Changing a minibinder against UPF0122 protein HXK80_08675

The starting design was a 92-residue minibinder that laid three helices against a largely helical surface of its target, UPF0122 protein HXK80_08675 from a Lachnospiraceae bacterium. Nothing was measured; every structure and effect on binding was computed.

Target sequence: MDGIIDLGRLYDFYGELLTVHQRQIYEAAVYEDLSLNEIAKENGITKQGVHDLIRRCTRTMEAYEEKLHMIERFQRLQALCEETSTLCQDASLSREELAAGTEEKLQLMLQAISQD

Starting binder: GKSPAEKAAEKVERFAKAVSKAFKKAYEEIKKIVDDAKDLRDDDDDDDDDALKSILERLKDLFREVLEEVFSGGGSPPSALLYLEFFFKKFQ

Predicted structure:
Amino acid sequence: MDGIIDLGRLYDFYGELLTVHQRQIYEAAVYEDLSLNEIAKENGITKQGVHDLIRRCTRTMEAYEEKLHMIERFQRLQALCEETSTLCQDASLSREELAAGTEEKLQLMLQAISQD
Amino acid sequence: GKSPAEKAAEKVERFAKAVSKAFKKAYEEIKKIVDDAKDLRDDDDDDDDDALKSILERLKDLFREVLEEVFSGGGSPPSALLYLEFFFKKFQ
Repeated sequence: MDGIIDLGRLYDFYGELLTVHQRQIYEAAVYEDLSLNEIAKENGITKQGVHDLIRRCTRTMEAYEEKLHMIERFQRLQALCEETSTLCQDASLSREELAAGTEEKLQLMLQAISQD
Repeated sequence: GKSPAEKAAEKVERFAKAVSKAFKKAYEEIKKIVDDAKDLRDDDDDDDDDALKSILERLKDLFREVLEEVFSGGGSPPSALLYLEFFFKKFQ
């Protein structure tokens, strides 16, 4: 995993599928920036146990994303919406350029979330 | 009843259906917005600014609806609301 932000993103979208205990530990790592030692101390378990739990939860959430692609589709939609908003705020564009650009971005959104 | 593993599997299945439903609803809404965007070229010119604003507002509402469909009910991670807040800052 490329850093804590990637774990936080997985958790943002799939964390509700974890158990309460798993969520408490995972949130401590990704939202509270607690060390594994601090988390272990708070929960009365070993540091290795915390590490193994976080790694297992991460693999589980990655497997869900591999099947559902929810993060990928949401991120693609979000990027396209940001591009559309930027187009609509660009005073240098003609009305024709705005209309064509907006339609193009909307068509890309349809492609990004197509479920075939 | 059901074992803890069976209950967990059922929760995953319901979640997957909610995700699918949310993106299907988004697809249908975006199709409607595409039709309205095409009509921008056929308008008399008076209302193009209002049409563009309407499209942006509908996209904003769409993302709210997608998140609410997937993360409906209590226990949603607070981070889903942070993604919503981040997106809406970009529309200001």

Binder helices 1 and 2 covered a hydrophobic stretch including target M70, F74, L106 and L110. The acidic loop between them lay beside target R95, while helix 3 reached target D12 and Q78. Each trial was compared with the reference, the best design so far.

Trial 1 made V12Y + R41K in helix 1, where V12 touched target Y64 and R41 touched target A100. This form was predicted to grip the target far less tightly. It could not be placed reliably; tyrosine may have crowded the valine's site, but neither change was isolated.

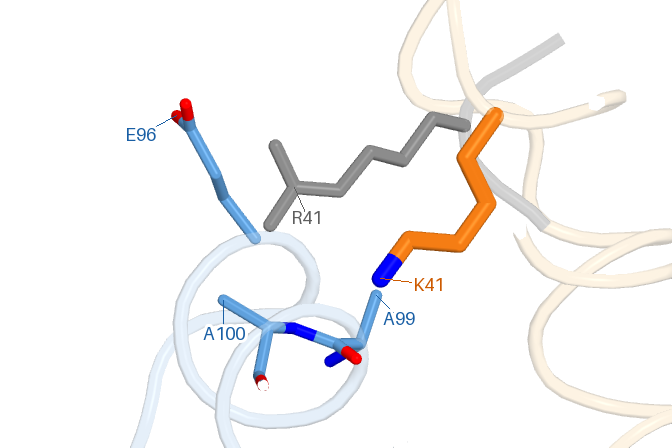
R41K overlaid on the earlier pose near target E96, A99 and A100, with the old side chain gray, the new orange and target residues blue. Here and below, any dashes link polar atoms that lie close in one sampled model; the text goes by what most predictions agree on, which may be fewer bonds.

Trial 2 made D46A + D48M. Loop residue D46 had no lasting contact, while D48 in helix 2 formed a salt bridge with target R95. Introduced into the reference, the pair produced a predicted gain in binding and was carried forward. The A46 backbone hydrogen-bonded to target R95, M48 lay against target R95 and L98, and binder L52 reached target T102. Added nonpolar contact may have outweighed the lost charge pair.

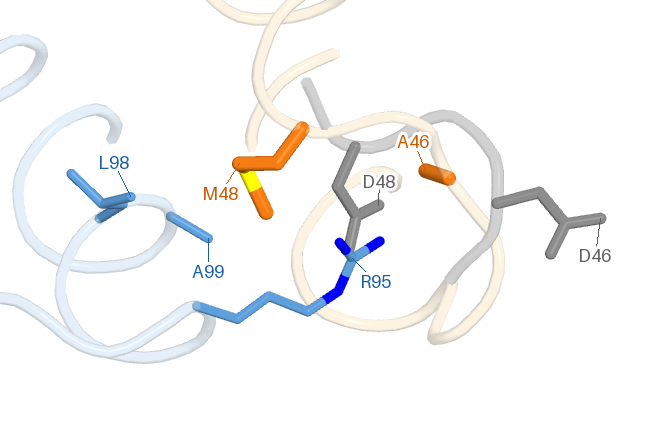
D46A + D48M beside target R95, L98 and A99.

Trial 3 made R41E + L52F. R41 touched target A99 and A100 and paired with target E103; L52, in helix 2, sat against target C88, L98 and T102. In predicted binding, this made the binder far inferior to the reference. No dependable arrangement emerged, though glutamate could have repelled target E103.

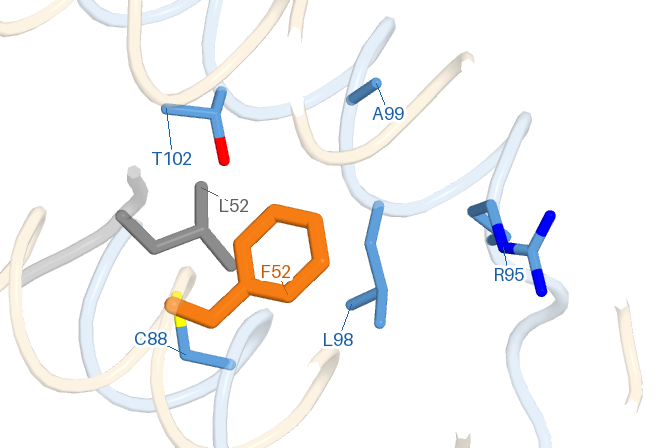
L52F among target C88, L98, A99 and T102.

Trial 4 made A16V + Y83Q. A16 in helix 1 touched target L68, and Y83 in helix 3 grazed target R9, D12 and Q78. The changes made computed binding essentially no different. V16 kept the same partner and Q83 met target D12 and F13, suggesting some latitude at both sites.

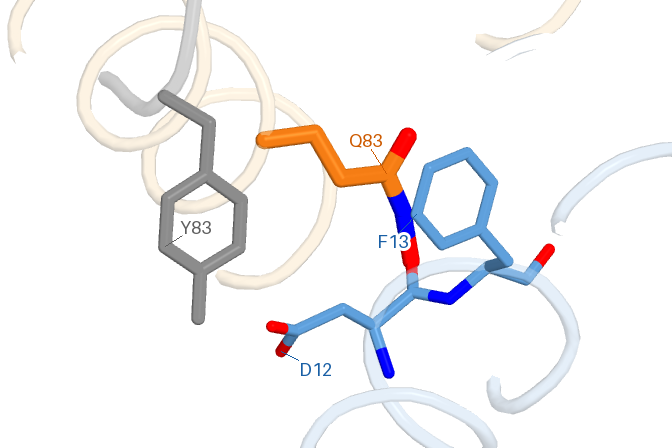
Y83Q near target D12 and F13, with the old binder overlaid on the new pose.

Trial 5 made V34G + F87W, where V34 in helix 1 touched target L106 and F87 in helix 3 touched target Q78. The prediction was a binder on par with the reference. G34 nearly lost its contact, while W87 spread over target Q78, C81 and E82, so a loss and a gain may have cancelled.

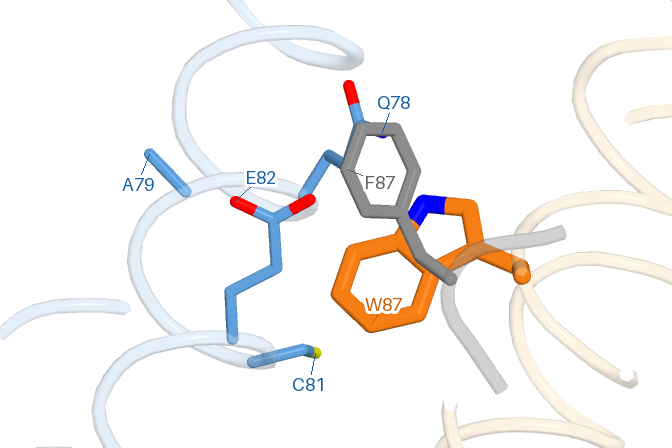
F87W beside target Q78, C81 and E82.

Trial 6 made F23L + G75L. F23 in helix 1 nestled among target M70, R73, F74 and I113, and loop residue G75 brushed target E16. The predicted effect on binding was a reduction. L75 rested on target E16, but L23 retained only target I113, and binder L59 lost target C81. Leucine probably could not fill the ring's space.

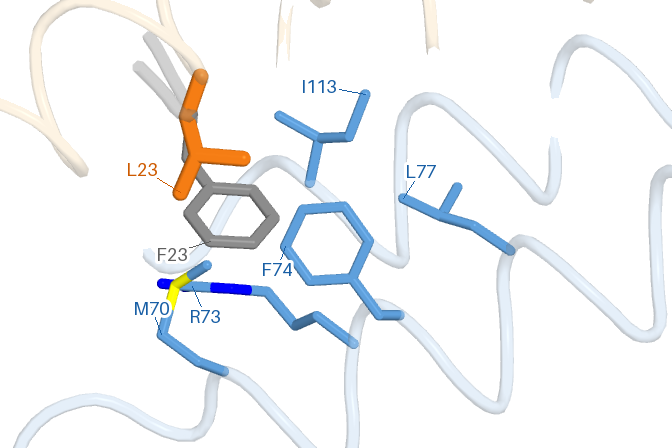
F23L among target M70, R73, F74 and I113.

Trial 7 made K38R + R41A in helix 1. Both old residues met target E103, R41 through a salt bridge. This form was predicted to grip about as tightly as the reference. A41 only skimmed target A99, but R38 took over the bridge, which may have compensated.

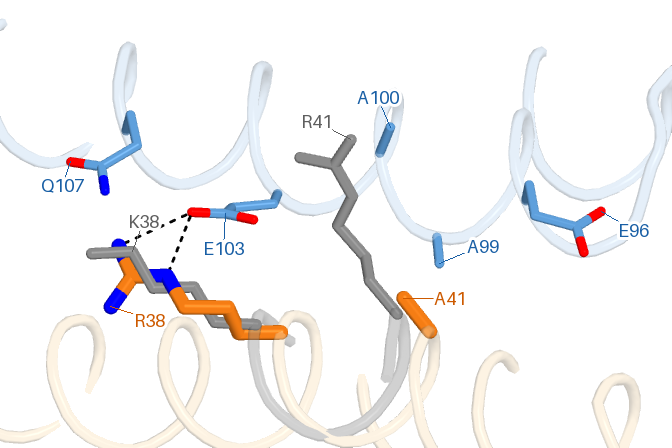
K38R + R41A near target A99, A100 and E103.

Trial 8 made I30E + R41E. I30 in helix 1 lay against target M109 and L110, and R41 bridged to target E103. The pair produced a large loss in modelled binding, with no trustworthy placement. Burying a charge among hydrophobic residues and putting an acid beside target E103 were both plausible causes.

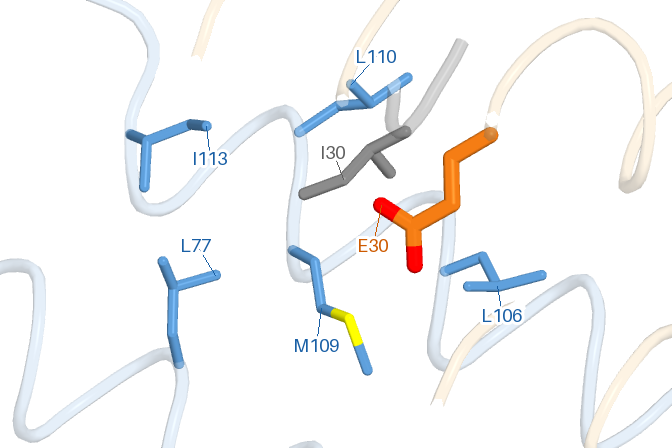
I30E overlaid on the earlier pose near target L106, M109 and L110.

Trial 9 made D43E + Y83R. The loop backbone at D43 hydrogen-bonded to target R95, and Y83 grazed target R9, D12 and Q78. In predicted binding, the variant was level with the reference. R83 formed a salt bridge with target D12, while E43 lost steady contact and neighbouring contacts shifted, perhaps offsetting that gain.

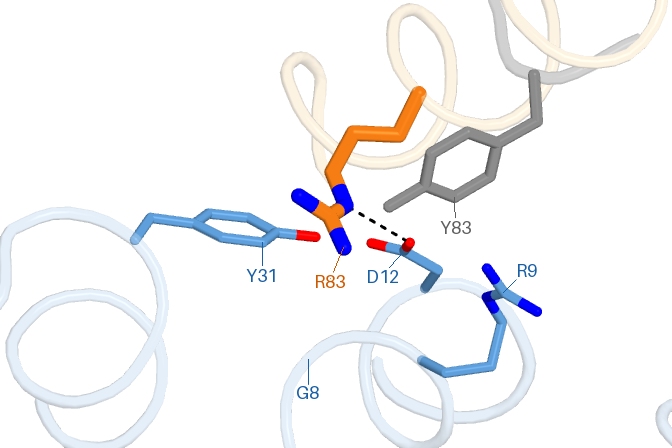
Y83R near target R9, D12 and Y31, with the old binder overlaid on the new pose.

Trial 10 made A37N + L52Y. A37 in helix 1 touched target E103, and L52 touched target C88, L98 and T102. The changes made predicted binding much weaker. No reliable pose was available to explain this, though either larger, more polar side chain might have been hard to bury.

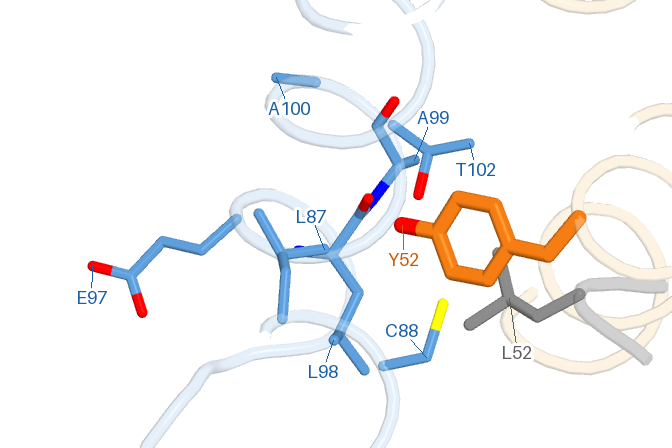
L52Y overlaid on the earlier pose near target C88, L98 and T102.

Trial 11 made F63L + F88Y. F63 in helix 2 contacted target F74, L77 and C81, while F88 in helix 3 had no regular target partner. The prediction was a better binder, which became the reference. L63 kept those contacts and added target Q78, while Y88 stayed off the interface. Leucine may have fitted more comfortably, but the credit belonged to the pair.

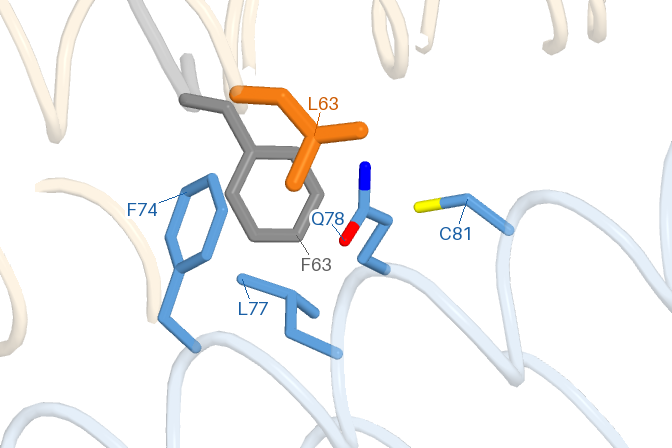
F63L among target F74, L77, Q78 and C81.

Trial 12 made I30V + L63F. I30 touched target L106, M109 and L110, and L63 touched target F74, L77, Q78 and C81. The computed effect on binding was a reduction. F63 kept the same partners, whereas V30 held only target L110. The shorter side chain at 30, the restored ring, or both could have been responsible.

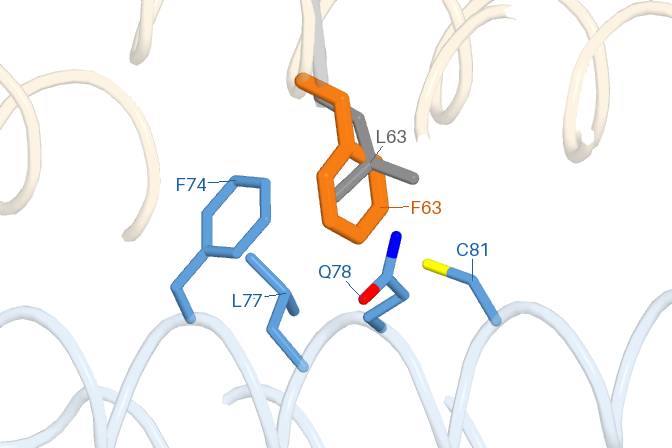
L63F among target F74, L77, Q78 and C81.

Trial 13 made D49R + Y83E. D49 in helix 2 had no persistent contact, and Y83 now rested on target R9 and D12. This form was expected to grip about as tightly as the reference. R49 hydrogen-bonded to the target backbone at C88, D90 and L93, but E83 disengaged, possibly repelled by target D12.

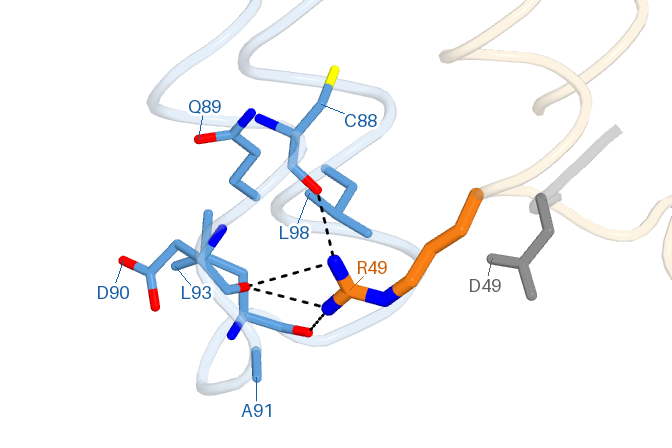
D49R near target C88, D90, L93 and L98.

Trial 14 made K38R + K90A. K38 touched target E103, and K90 in helix 3 brushed target E82. Together they produced no net change in predicted binding. R38 bridged to target E103 and A90 met target Q78, but binder S79 lost its hydrogen bonds to target D12 and Y31, perhaps evening the balance.

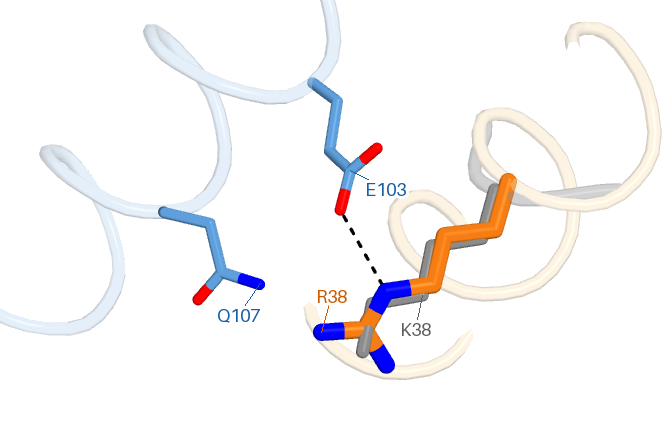
K38R beside target E103 and Q107.

Trial 15 made V70I + G74V. V70 in helix 2 touched target M70, and loop residue G74 had no stable contact. In modelled binding, the variant matched the reference. I70 kept its partner, and V74 met target E16 as binder F15 lost it, apparently just an exchange.

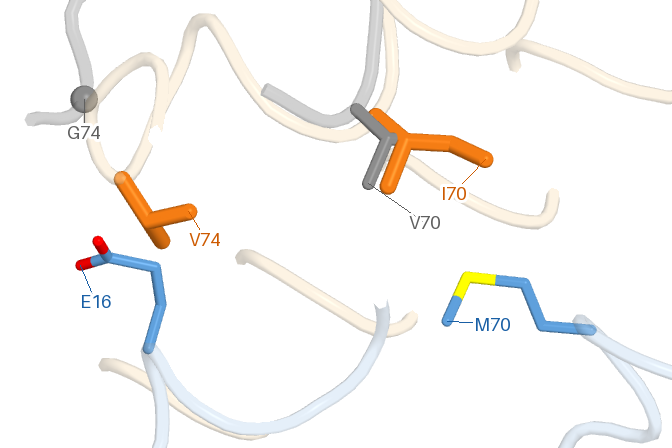
V70I + G74V beside target E16 and M70.

Trial 16 made L52F + K90D. L52 touched target C88, L98 and T102, and K90 brushed target E82. The changes left predicted binding about the same. F52 added target A99, while D90 sat near the like charge of target E82. This tolerance of phenylalanine pointed toward R41E as the problem in trial 3, although the reference differed.

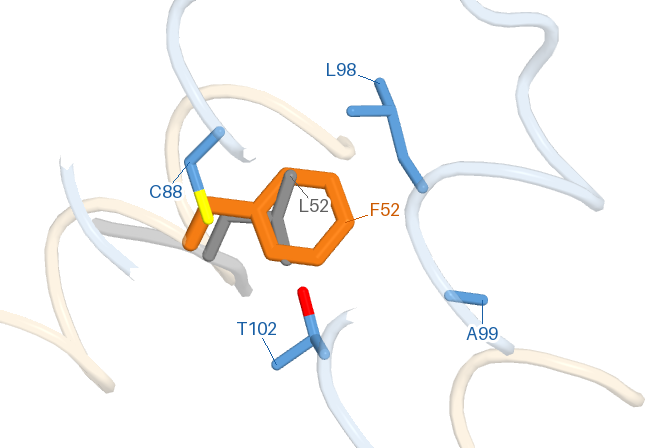
L52F among target C88, L98, A99 and T102.

Trial 17 made F23L + A46G. F23 contacted target M70, R73, F74 and I113, and the A46 backbone bonded to target R95. The prediction was a far poorer binder. L23 lost target M70 and F74, as in trial 6, and G46 lost the hydrogen bond. A more flexible loop may have compounded the missing ring.

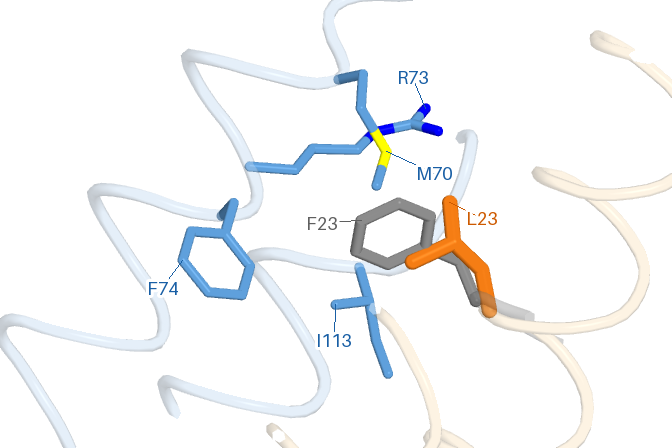
F23L among target M70, R73, F74 and I113.

Trial 18 made L82R + K90A in helix 3, where L82 had no lasting contact and K90 grazed target E82. The predicted effect on binding was neutral. R82 formed a salt bridge with target D12, A90 had no steady partner, and binder F87 lost target E82. Competition from water may have limited the bridge's value.

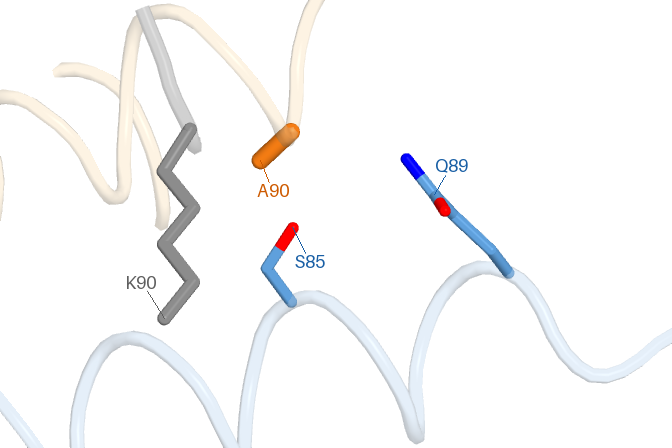
K90A near target S85 and Q89, with the old binder overlaid on the new pose.

The best design overall carried D46A + D48M + F63L + F88Y. It was predicted to bind better than the start, with a confidently modelled interface.

Final binder: GKSPAEKAAEKVERFAKAVSKAFKKAYEEIKKIVDDAKDLRDDDDADMDDALKSILERLKDLLREVLEEVFSGGGSPPSALLYLEFFYKKFQ

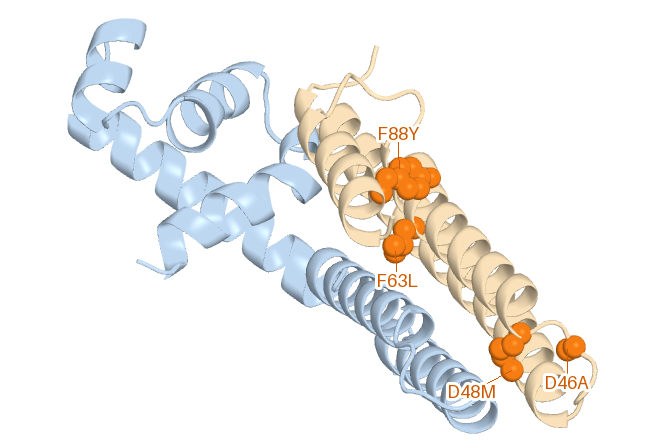
The final complex, with the target pale blue, the binder pale orange and side chains that differ from the start as orange spheres.

For this target, the predictions favored a well-fitted hydrophobic face: binder F15, F23 and I30 on helix 1, and L52, L56, L59 and L63 on helix 2, flanked by F87 and F91. Position 23 appeared to need its aromatic ring and position 30 a full-sized nonpolar side chain, while leucine suited 63 and either leucine or phenylalanine suited 52. Near target R95 and L98, alanine at binder 46 with methionine at 48 was preferred to two aspartates. A positive residue at binder 38 or 41 could pair with target E103, but extra salt bridges at the edges brought no clear predicted gain.

The predictions argued against shrinking binder 23 or 30, placing acids at 30 or 41, and, less certainly, tyrosine at 12 or 52, asparagine at 37 and glycine at 46. Because changes always came in pairs, each single-position preference remained an inference.